An antibody Fv against a bacterial four-helix bundle protein

Target sequence: MAFKFESLKIWKESVKFASEVYDLTKKFPKSEQFGLTNQLNRAAVSISLNIAEGEGRGSDSDLSRFIRIAIGSLNEVVTILHVCLDQKYISQKEFDIFYKRCENISKMLHGFLNYLKL

Starting Fv, numbered sequentially along each chain: VH: QVQLVQSGAEVKKPGSSVKVSCKASGGSKGFSYISWVRQAPGQGLEWMGGILNINGAANYAQKFQGRVTITADESTSTAYMELSSLRSEDTAVYYCARLDIEPLSSFFWGQGTLVTVSS VL: DIQMTQSPSSLSASVGDRVTITCRASQSIIYFYNWYQQKPGKAPKLLIYAADNLESGVPSRFSGSGSGTDFTLTISSLQPEDFATYYCQQSGTPRFTFGQGTKVEIK

Folding the sequences together gives this model.
Amino acid sequence: MAFKFESLKIWKESVKFASEVYDLTKKFPKSEQFGLTNQLNRAAVSISLNIAEGEGRGSDSDLSRFIRIAIGSLNEVVTILHVCLDQKYISQKEFDIFYKRCENISKMLHGFLNYLKL
Amino acid sequence: QVQLVQSGAEVKKPGSSVKVSCKASGGSKGFSYISWVRQAPGQGLEWMGGILNINGAANYAQKFQGRVTITADESTSTAYMELSSLRSEDTAVYYCARLDIEPLSSFFWGQGTLVTVSS
Amino acid sequence: DIQMTQSPSSLSASVGDRVTITCRASQSIIYFYNWYQQKPGKAPKLLIYAADNLESGVPSRFSGSGSGTDFTLTISSLQPEDFATYYCQQSGTPRFTFGQGTKVEIK
């Protein structure tokens, strides 16, 4: 791996998740192109971006701070998924799958954060 | 899969020290937290302390503060627990347990080391 | 430190019974509570980690649930090999704590 953050499993999983979100939003109405589609995609990508930025800052304190920001972006994804379900842009089955993915990423981020500042 | 192999059983006299080793094979290179847990005969599980392998940061249960030292040697993938000023009530099976922080994963436990303290 | 209180301390059950063991934490814990099975002379065996994740090789009759301060291990249909002592444990801080254990005995 050429870049140090690329070896972080939480980063790898969050990038994969962002790609899955992009696939999900391909079917959203064109009227949401600059609304929910944009918001959801951006929140999903922000998870991985914040992990990478935190790693690049070079201290455990900075990494912890950016992991907390990544958790915030994950919470945005969860919120938007609820709205997408209510608007029927995604099915209950799609919501359940992505919600479980969000929960697993949340466990990874919180676990990482809890042990960074031992 | 990670396997943890602990050093063999020991018989010690009161007032002496014991050092138990825990060697990992198949281990992760990421963040790992190695804990030591003991179990006296007929009793429950008691956490003693733990060490983060990447930076050597250690944390100890208040009960054992001052008597326990936990260290890790990354070059040999081995953690150590040393308990000093042994008493008869320190007779127990001592376990190491490893938590791999990445990915989200379970604990891996060593087979246990019986330490008997008797005069 | 976070205190973990298990109940019951022991129970008698028959093969096929649904068994429920509860654990209460003195502080709220997000995700990081675990369940172990231990048989005499053996190391603890992880069953459930991070609240509800089933450890590889553990039968699906075991499940974990709960949030905040109240957590539950459920065995949907008790089997002969399930008679053992069960422990809850928190790893939400680096200072681990265990419940006192629940002994499951054959009726």

All structures and outcomes here were computed, not measured.

Variant 1. The changes were heavy-chain p.Phe31Tyr, p.Ala57Glu and p.Leu104Gly, plus light-chain p.Asn53Ala. On the target, Phe31 had touched Phe112 and Leu116, Ala57 had touched Leu118, and Leu104 and Asn53 had met Lys107. Computed binding went down sharply, leaving no reliable structure. Lost packing and a lost hydrogen bond to target Lys107 may both have contributed.

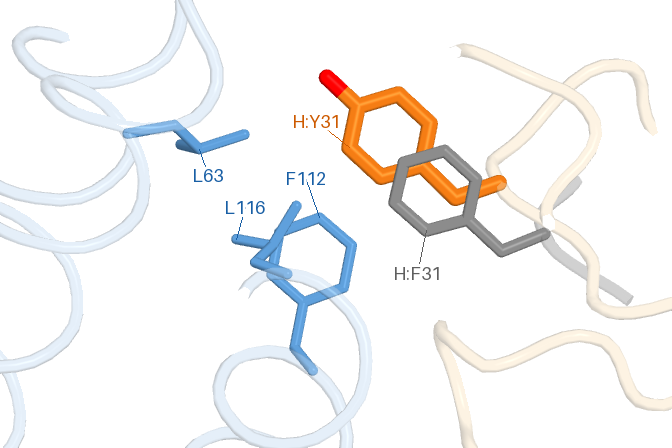
Heavy-chain p.Phe31Tyr beside target Leu63, Phe112 and Leu116, with the old side chain gray, the new one orange and target residues blue. The close-ups each come from a single predicted structure, whose polar contacts are dashed; the text follows the consensus of the predictions, so the two can differ.

Variant 2. Heavy-chain p.Tyr33Ile, p.Ile101Phe and p.Pro103Ala replaced residues lying against target Tyr115/Leu118, Phe112/Tyr115 and Lys9, respectively. The prediction was about level, so the baseline stayed. All three replacements kept those partners, suggesting some freedom in hydrophobic shape.

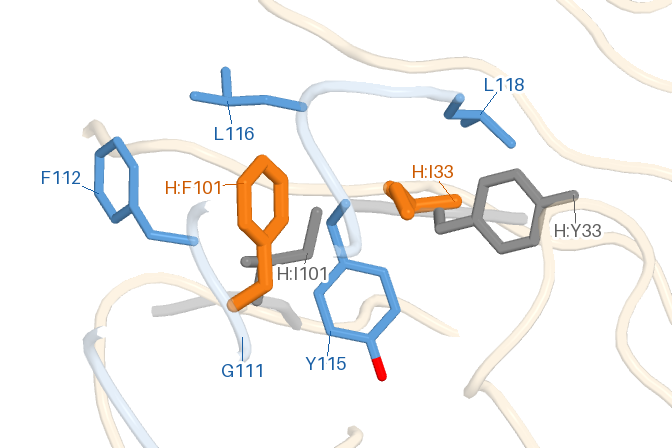
Heavy-chain p.Ile101Phe and p.Tyr33Ile near target Phe112, Tyr115 and Leu118.

Variant 3. Light-chain p.Tyr31Met altered a CDR-L1 residue that had hydrogen-bonded to target Ser106 and rested against Lys107 and His110. This variant came out far behind in the prediction, with no dependable placement. Flexible methionine probably could not replace a broad ring on that helix.

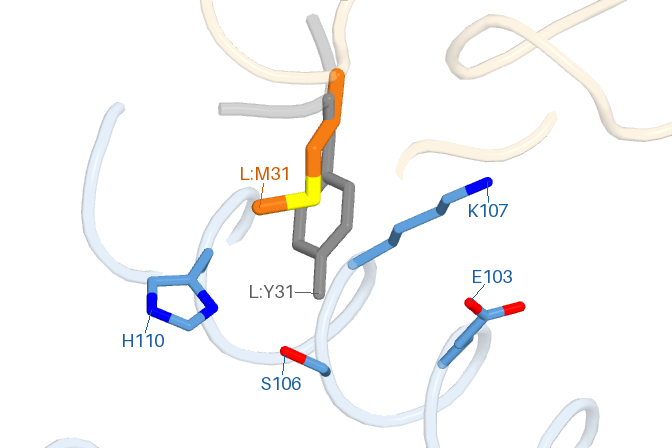
Light-chain p.Tyr31Met beside target Ser106, Lys107 and His110.

Variant 4. Heavy-chain p.Tyr33Phe and p.Glu102Asp came with light-chain p.Phe96Leu. Tyr33 and Phe96 had both touched target Tyr115, while Glu102 had hydrogen-bonded to the target's Lys9 backbone. The result was expected to be a weaker binder. Its placement was too uncertain to show which change mattered.

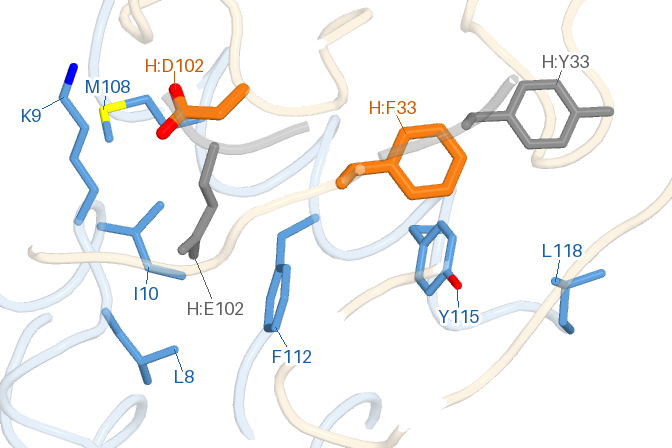
Heavy-chain p.Glu102Asp and p.Tyr33Phe near target Lys9, Phe112 and Tyr115.

Variant 5. The heavy chain received p.Asn59Leu, p.Glu102Tyr, p.Pro103Ala and p.Leu104Arg. Asn59 had grazed target Leu118, Glu102 and Pro103 had met target Lys9, and Leu104 had touched target Lys107. Computed binding went down, and the model could not settle on a complex. Removing an acid and adding arginine near two target lysines plausibly worsened the charge match.

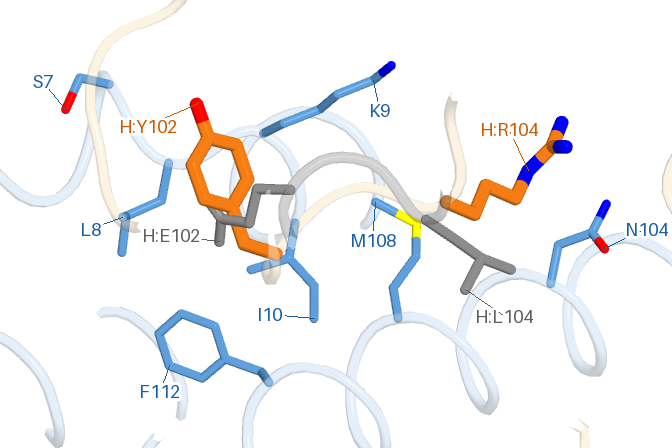
Heavy-chain p.Glu102Tyr and p.Leu104Arg near target Lys9, Asn104 and Met108.

Variant 6. Heavy-chain p.Pro103Ile joined light-chain p.Tyr31Trp and p.Phe96Tyr, at positions that had contacted target Lys9, the Ser106/Lys107/His110 patch and Tyr115, respectively. Computed binding held steady, and the baseline stood. Ile103 and Tyr96 made only glancing contacts, but Trp31 covered the same patch without the hydrogen bond. A large ring may matter more there than that bond.

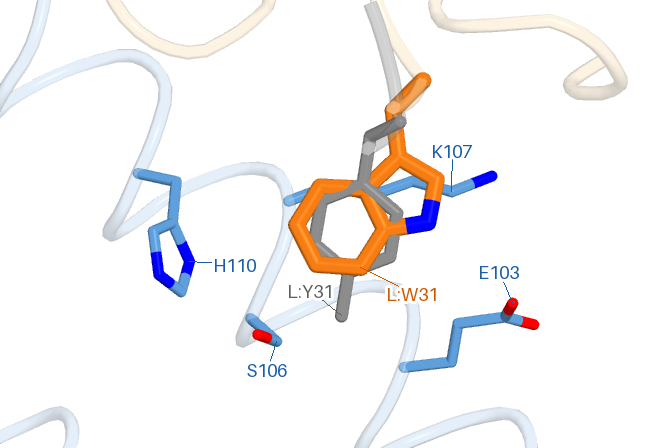
Light-chain p.Tyr31Trp beside target Ser106, Lys107 and His110.

Variant 7. Heavy-chain p.Ile101Glu was combined with light-chain p.Tyr31Val and p.Ser91Ile. Ile101 had nestled against target Phe112 and Tyr115, Tyr31 had covered its helix patch, and Ser91 had made a backbone hydrogen bond to target Tyr115. The prediction put this variant far behind, with no trustworthy structure. Placing a charge against aromatic rings and removing the light-chain ring were both plausible costs.

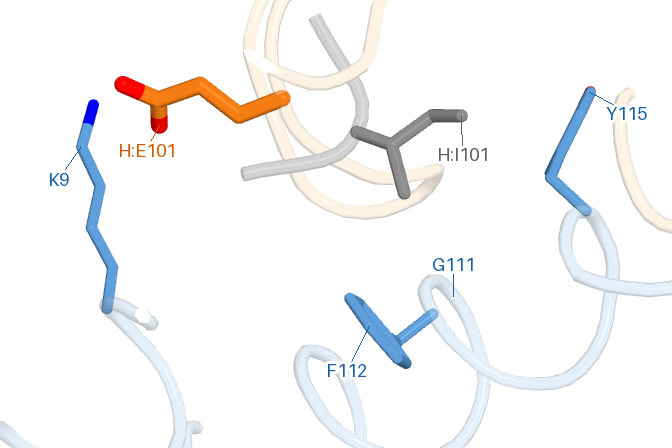
Heavy-chain p.Ile101Glu, overlaid on the baseline complex, near target Phe112 and Tyr115.

Variant 8. Heavy-chain p.Leu99Gly removed a CDR-H3 side chain that had leaned on target Tyr115. A weaker binder was expected, and its position was unresolved. Glycine likely left a gap beside the ring or loosened the loop.

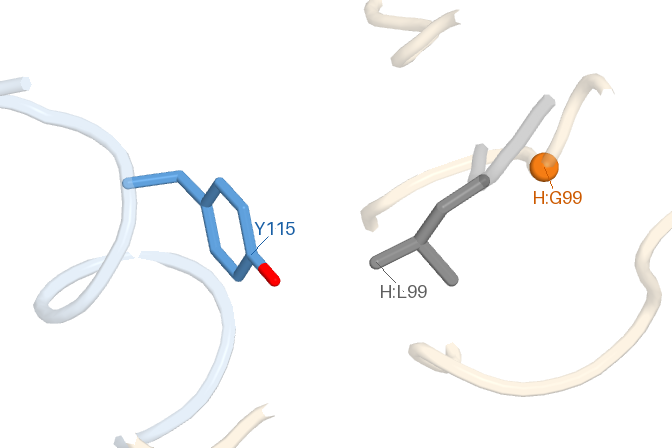
Heavy-chain p.Leu99Gly, overlaid on the baseline complex, beside target Tyr115.

Variant 9. Heavy-chain p.Tyr33Gly and p.Leu52Ile accompanied light-chain p.Tyr31Phe and p.Asp52Ser. Both heavy-chain residues had touched target Leu118. In the light chain, Tyr31 had hydrogen-bonded to target Ser106, and Asp52 had formed a salt bridge with target Lys107. Computed binding fell, without a credible structure. Losing the heavy-chain ring or the salt bridge could each explain it.

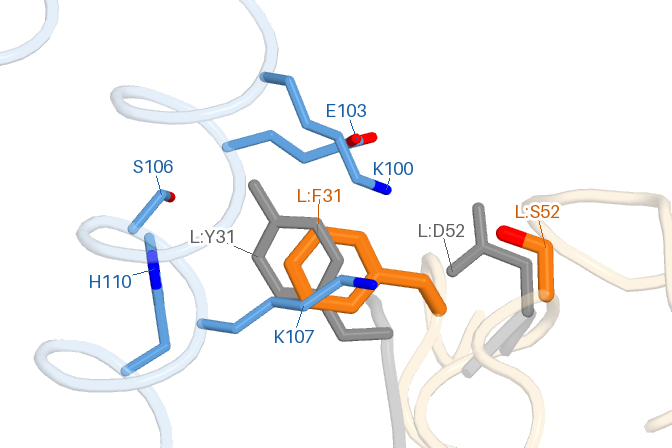
Light-chain p.Tyr31Phe and p.Asp52Ser, overlaid on the baseline complex, near target Ser106, Lys107 and His110.

Variant 10. Heavy-chain p.Gly30Arg added a side chain in CDR-H1, where glycine had made no consistent contact. It came out ahead in the prediction and became the baseline. Arg30 formed a salt bridge with target Glu55, which apparently outweighed its closeness to the like-charged target Lys4. Heavy-chain Glu102 also gained a hydrogen bond to the target's Ile10 backbone.

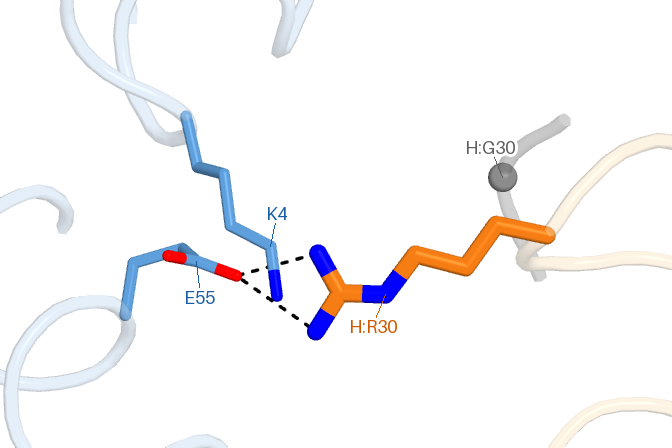
Heavy-chain p.Gly30Arg near target Lys4 and Glu55, with the earlier binder overlaid on the new complex.

Variant 11. Heavy-chain p.Glu102Asp and p.Pro103Asp came with light-chain p.Gly92Lys. Glu102 had bonded to the backbone of target Lys9 and Ile10, Pro103 had touched target Lys9 and Met108, and Gly92 had bonded through its backbone to target Asn114. Computed binding went up, and all three changes were carried forward. Asp102 kept the Lys9 backbone bond, Asp103 added a salt bridge to that lysine, and Lys92 kept the Asn114 bond. The extra acid probably suited target Lys9, though no change was isolated.

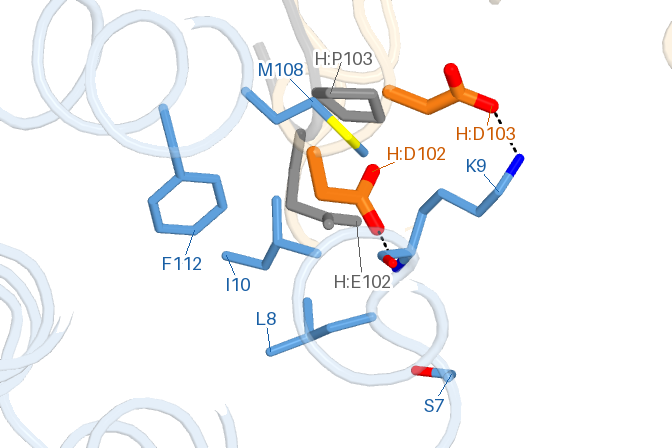
Heavy-chain p.Glu102Asp and p.Pro103Asp near target Leu8, Lys9 and Ile10.

Variant 12. The changes were heavy-chain p.Ile54Phe and p.Leu99Gln with light-chain p.Ser91Trp and p.Pro94Gly. Ile54 had lacked a lasting contact, Leu99 and Pro94 had touched target Tyr115, and Ser91 had only brushed target Asn114 and Tyr115. This set was expected to be a stronger binder and became the baseline. Phe54 reached target Asp60 and Leu116, while Trp91 lay over target Gly111 and Tyr115 and bonded through its backbone to Asn114. Gln99 still met target Tyr115, whereas Gly94 made little contact. The new rings may have filled spare room, especially over target Gly111, which has no side chain, but the credit belonged to the set.

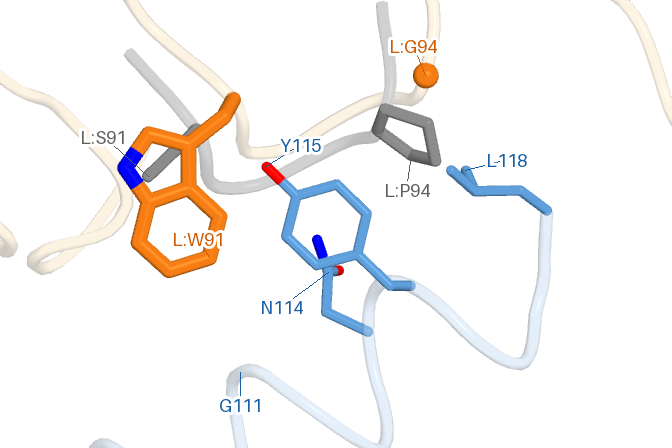
Light-chain p.Ser91Trp and p.Pro94Gly near target Gly111, Asn114, Tyr115 and Leu118.

Variant 13. Heavy-chain p.Phe31Tyr and p.Phe54Val were paired with light-chain p.Asn53Ser. Phe31 had sat among target Leu8, Leu63, Phe112 and Leu116, Phe54 had covered target Asp60 and Leu116, and Asn53 had hydrogen-bonded to target Asn104 and Lys107. The prediction showed a tie, leaving the baseline in place. Val54 and Ser53 scarcely reached their partners, but Tyr31 bonded to target Glu55 and heavy-chain Asn55 to target Asp60, perhaps compensating.

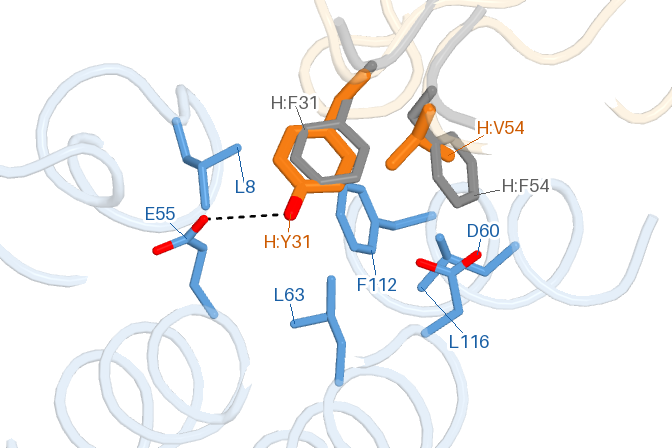
Heavy-chain p.Phe31Tyr and p.Phe54Val near target Glu55, Asp60, Phe112 and Leu116.

Variant 14. Heavy-chain p.Phe54Met came with light-chain p.Ala50Gly and p.Lys92Asn. Phe54 had touched target Asp60 and Leu116, and the backbones of Ala50 and Lys92 had bonded to target Lys107 and Asn114, respectively. The variant came out behind in the prediction. Met54 and Gly50 kept their contacts, but Asn92 lost its bond and light-chain Phe96 left target Tyr115. Since polar contacts appeared elsewhere, the structure only partly explained the drop.

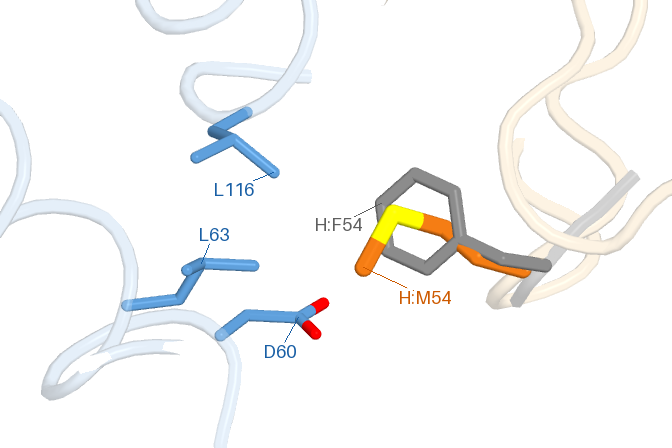
Heavy-chain p.Phe54Met near target Asp60, Leu63 and Leu116.

Variant 15. Heavy-chain p.Phe54Val and p.Asp103Pro joined light-chain p.Lys92Asp. The old residues had contacted target Asp60/Leu116, Lys9 and Asn114, respectively. Computed binding dropped steeply. Pro103 still touched target Lys9, but Val54 lost contact and Asp92 only skimmed target Asn114. Heavy-chain Asp102 lost its backbone bond to target Ile10, and light-chain Trp91 left target Gly111. Valine had been tolerated in variant 13, so the other changes probably contributed.

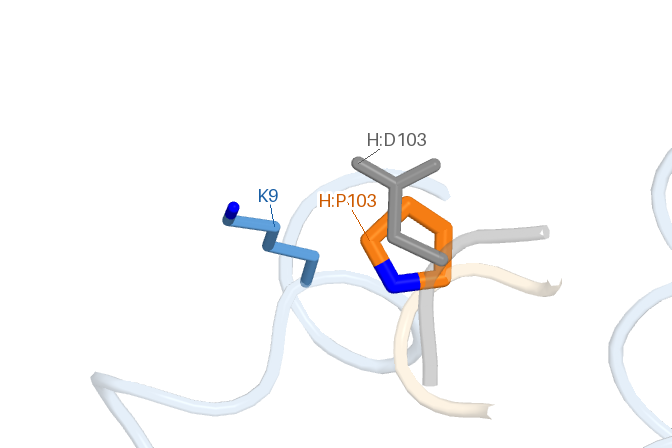
Heavy-chain p.Asp103Pro beside target Lys9.

Variant 16. Heavy-chain p.Phe54Val and p.Asp103Asn accompanied light-chain p.Lys92Asn and p.Phe96Leu. The originals had met target Asp60/Leu116, Lys9, Asn114 and Tyr115, in that order. The prediction was for a weaker binder. Both asparagines kept their contacts, while Val54 and Leu96 hardly reached the target. Thinner packing and the missing charge near target Lys9 were plausible causes.

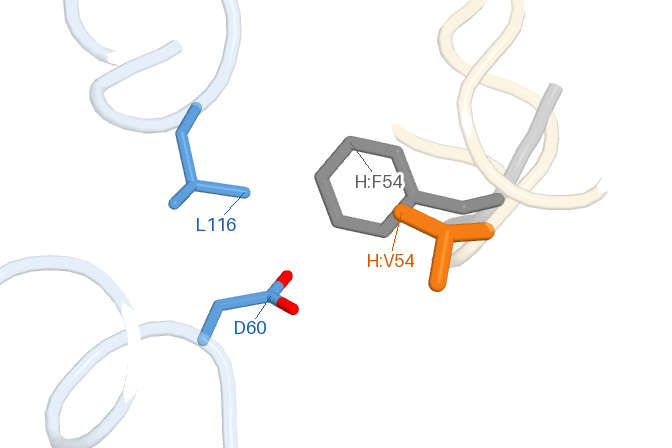
Heavy-chain p.Phe54Val near target Asp60 and Leu116.

Variant 12 was the best overall, far ahead of the start in computed binding and with a confidently modelled interface. It carried heavy-chain p.Gly30Arg, p.Ile54Phe, p.Leu99Gln, p.Glu102Asp and p.Pro103Asp, and light-chain p.Ser91Trp, p.Gly92Lys and p.Pro94Gly.

Final sequence: VH: QVQLVQSGAEVKKPGSSVKVSCKASGGSKRFSYISWVRQAPGQGLEWMGGILNFNGAANYAQKFQGRVTITADESTSTAYMELSSLRSEDTAVYYCARQDIDDLSSFFWGQGTLVTVSS VL: DIQMTQSPSSLSASVGDRVTITCRASQSIIYFYNWYQQKPGKAPKLLIYAADNLESGVPSRFSGSGSGTDFTLTISSLQPEDFATYYCQQWKTGRFTFGQGTKVEIK

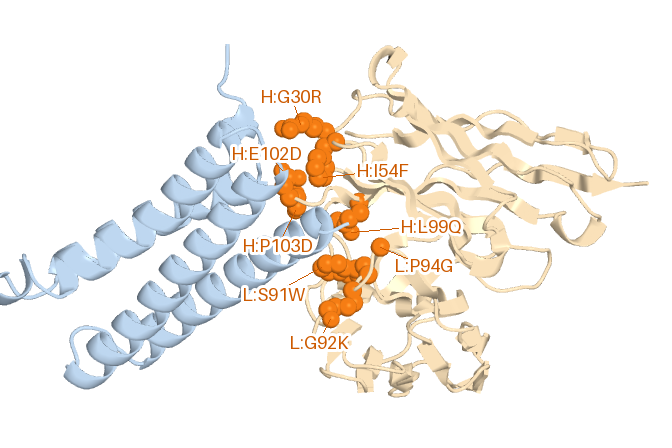
The final complex, with the target pale blue, the binder pale orange and side chains differing from the start as orange spheres.

The predictions favored broad, mostly hydrophobic coverage of the target's C-terminal Gly111, Phe112, Tyr115, Leu116 and Leu118. Heavy-chain Phe31, Tyr33, Leu52, Phe54 and Ile101 supplied it, along with light-chain Trp91 and Phe96. Heavy-chain position 99 accepted leucine or glutamine against target Tyr115, and light-chain position 31 did best with a large aromatic near target Lys107.

Around that patch, they favored complementary polar groups: heavy-chain Arg30 for target Glu55, acids at heavy-chain 102 and 103 beside target Lys9, and light-chain Asp52 and Asn53 for target Lys107. The clearest things to avoid, each tested alone, were methionine at light-chain 31 and glycine at heavy-chain 99. Combined changes also argued, less firmly, against an acid at heavy-chain 101, arginine at heavy-chain 104, leucine at light-chain 96, and asparagine or aspartate at light-chain 92.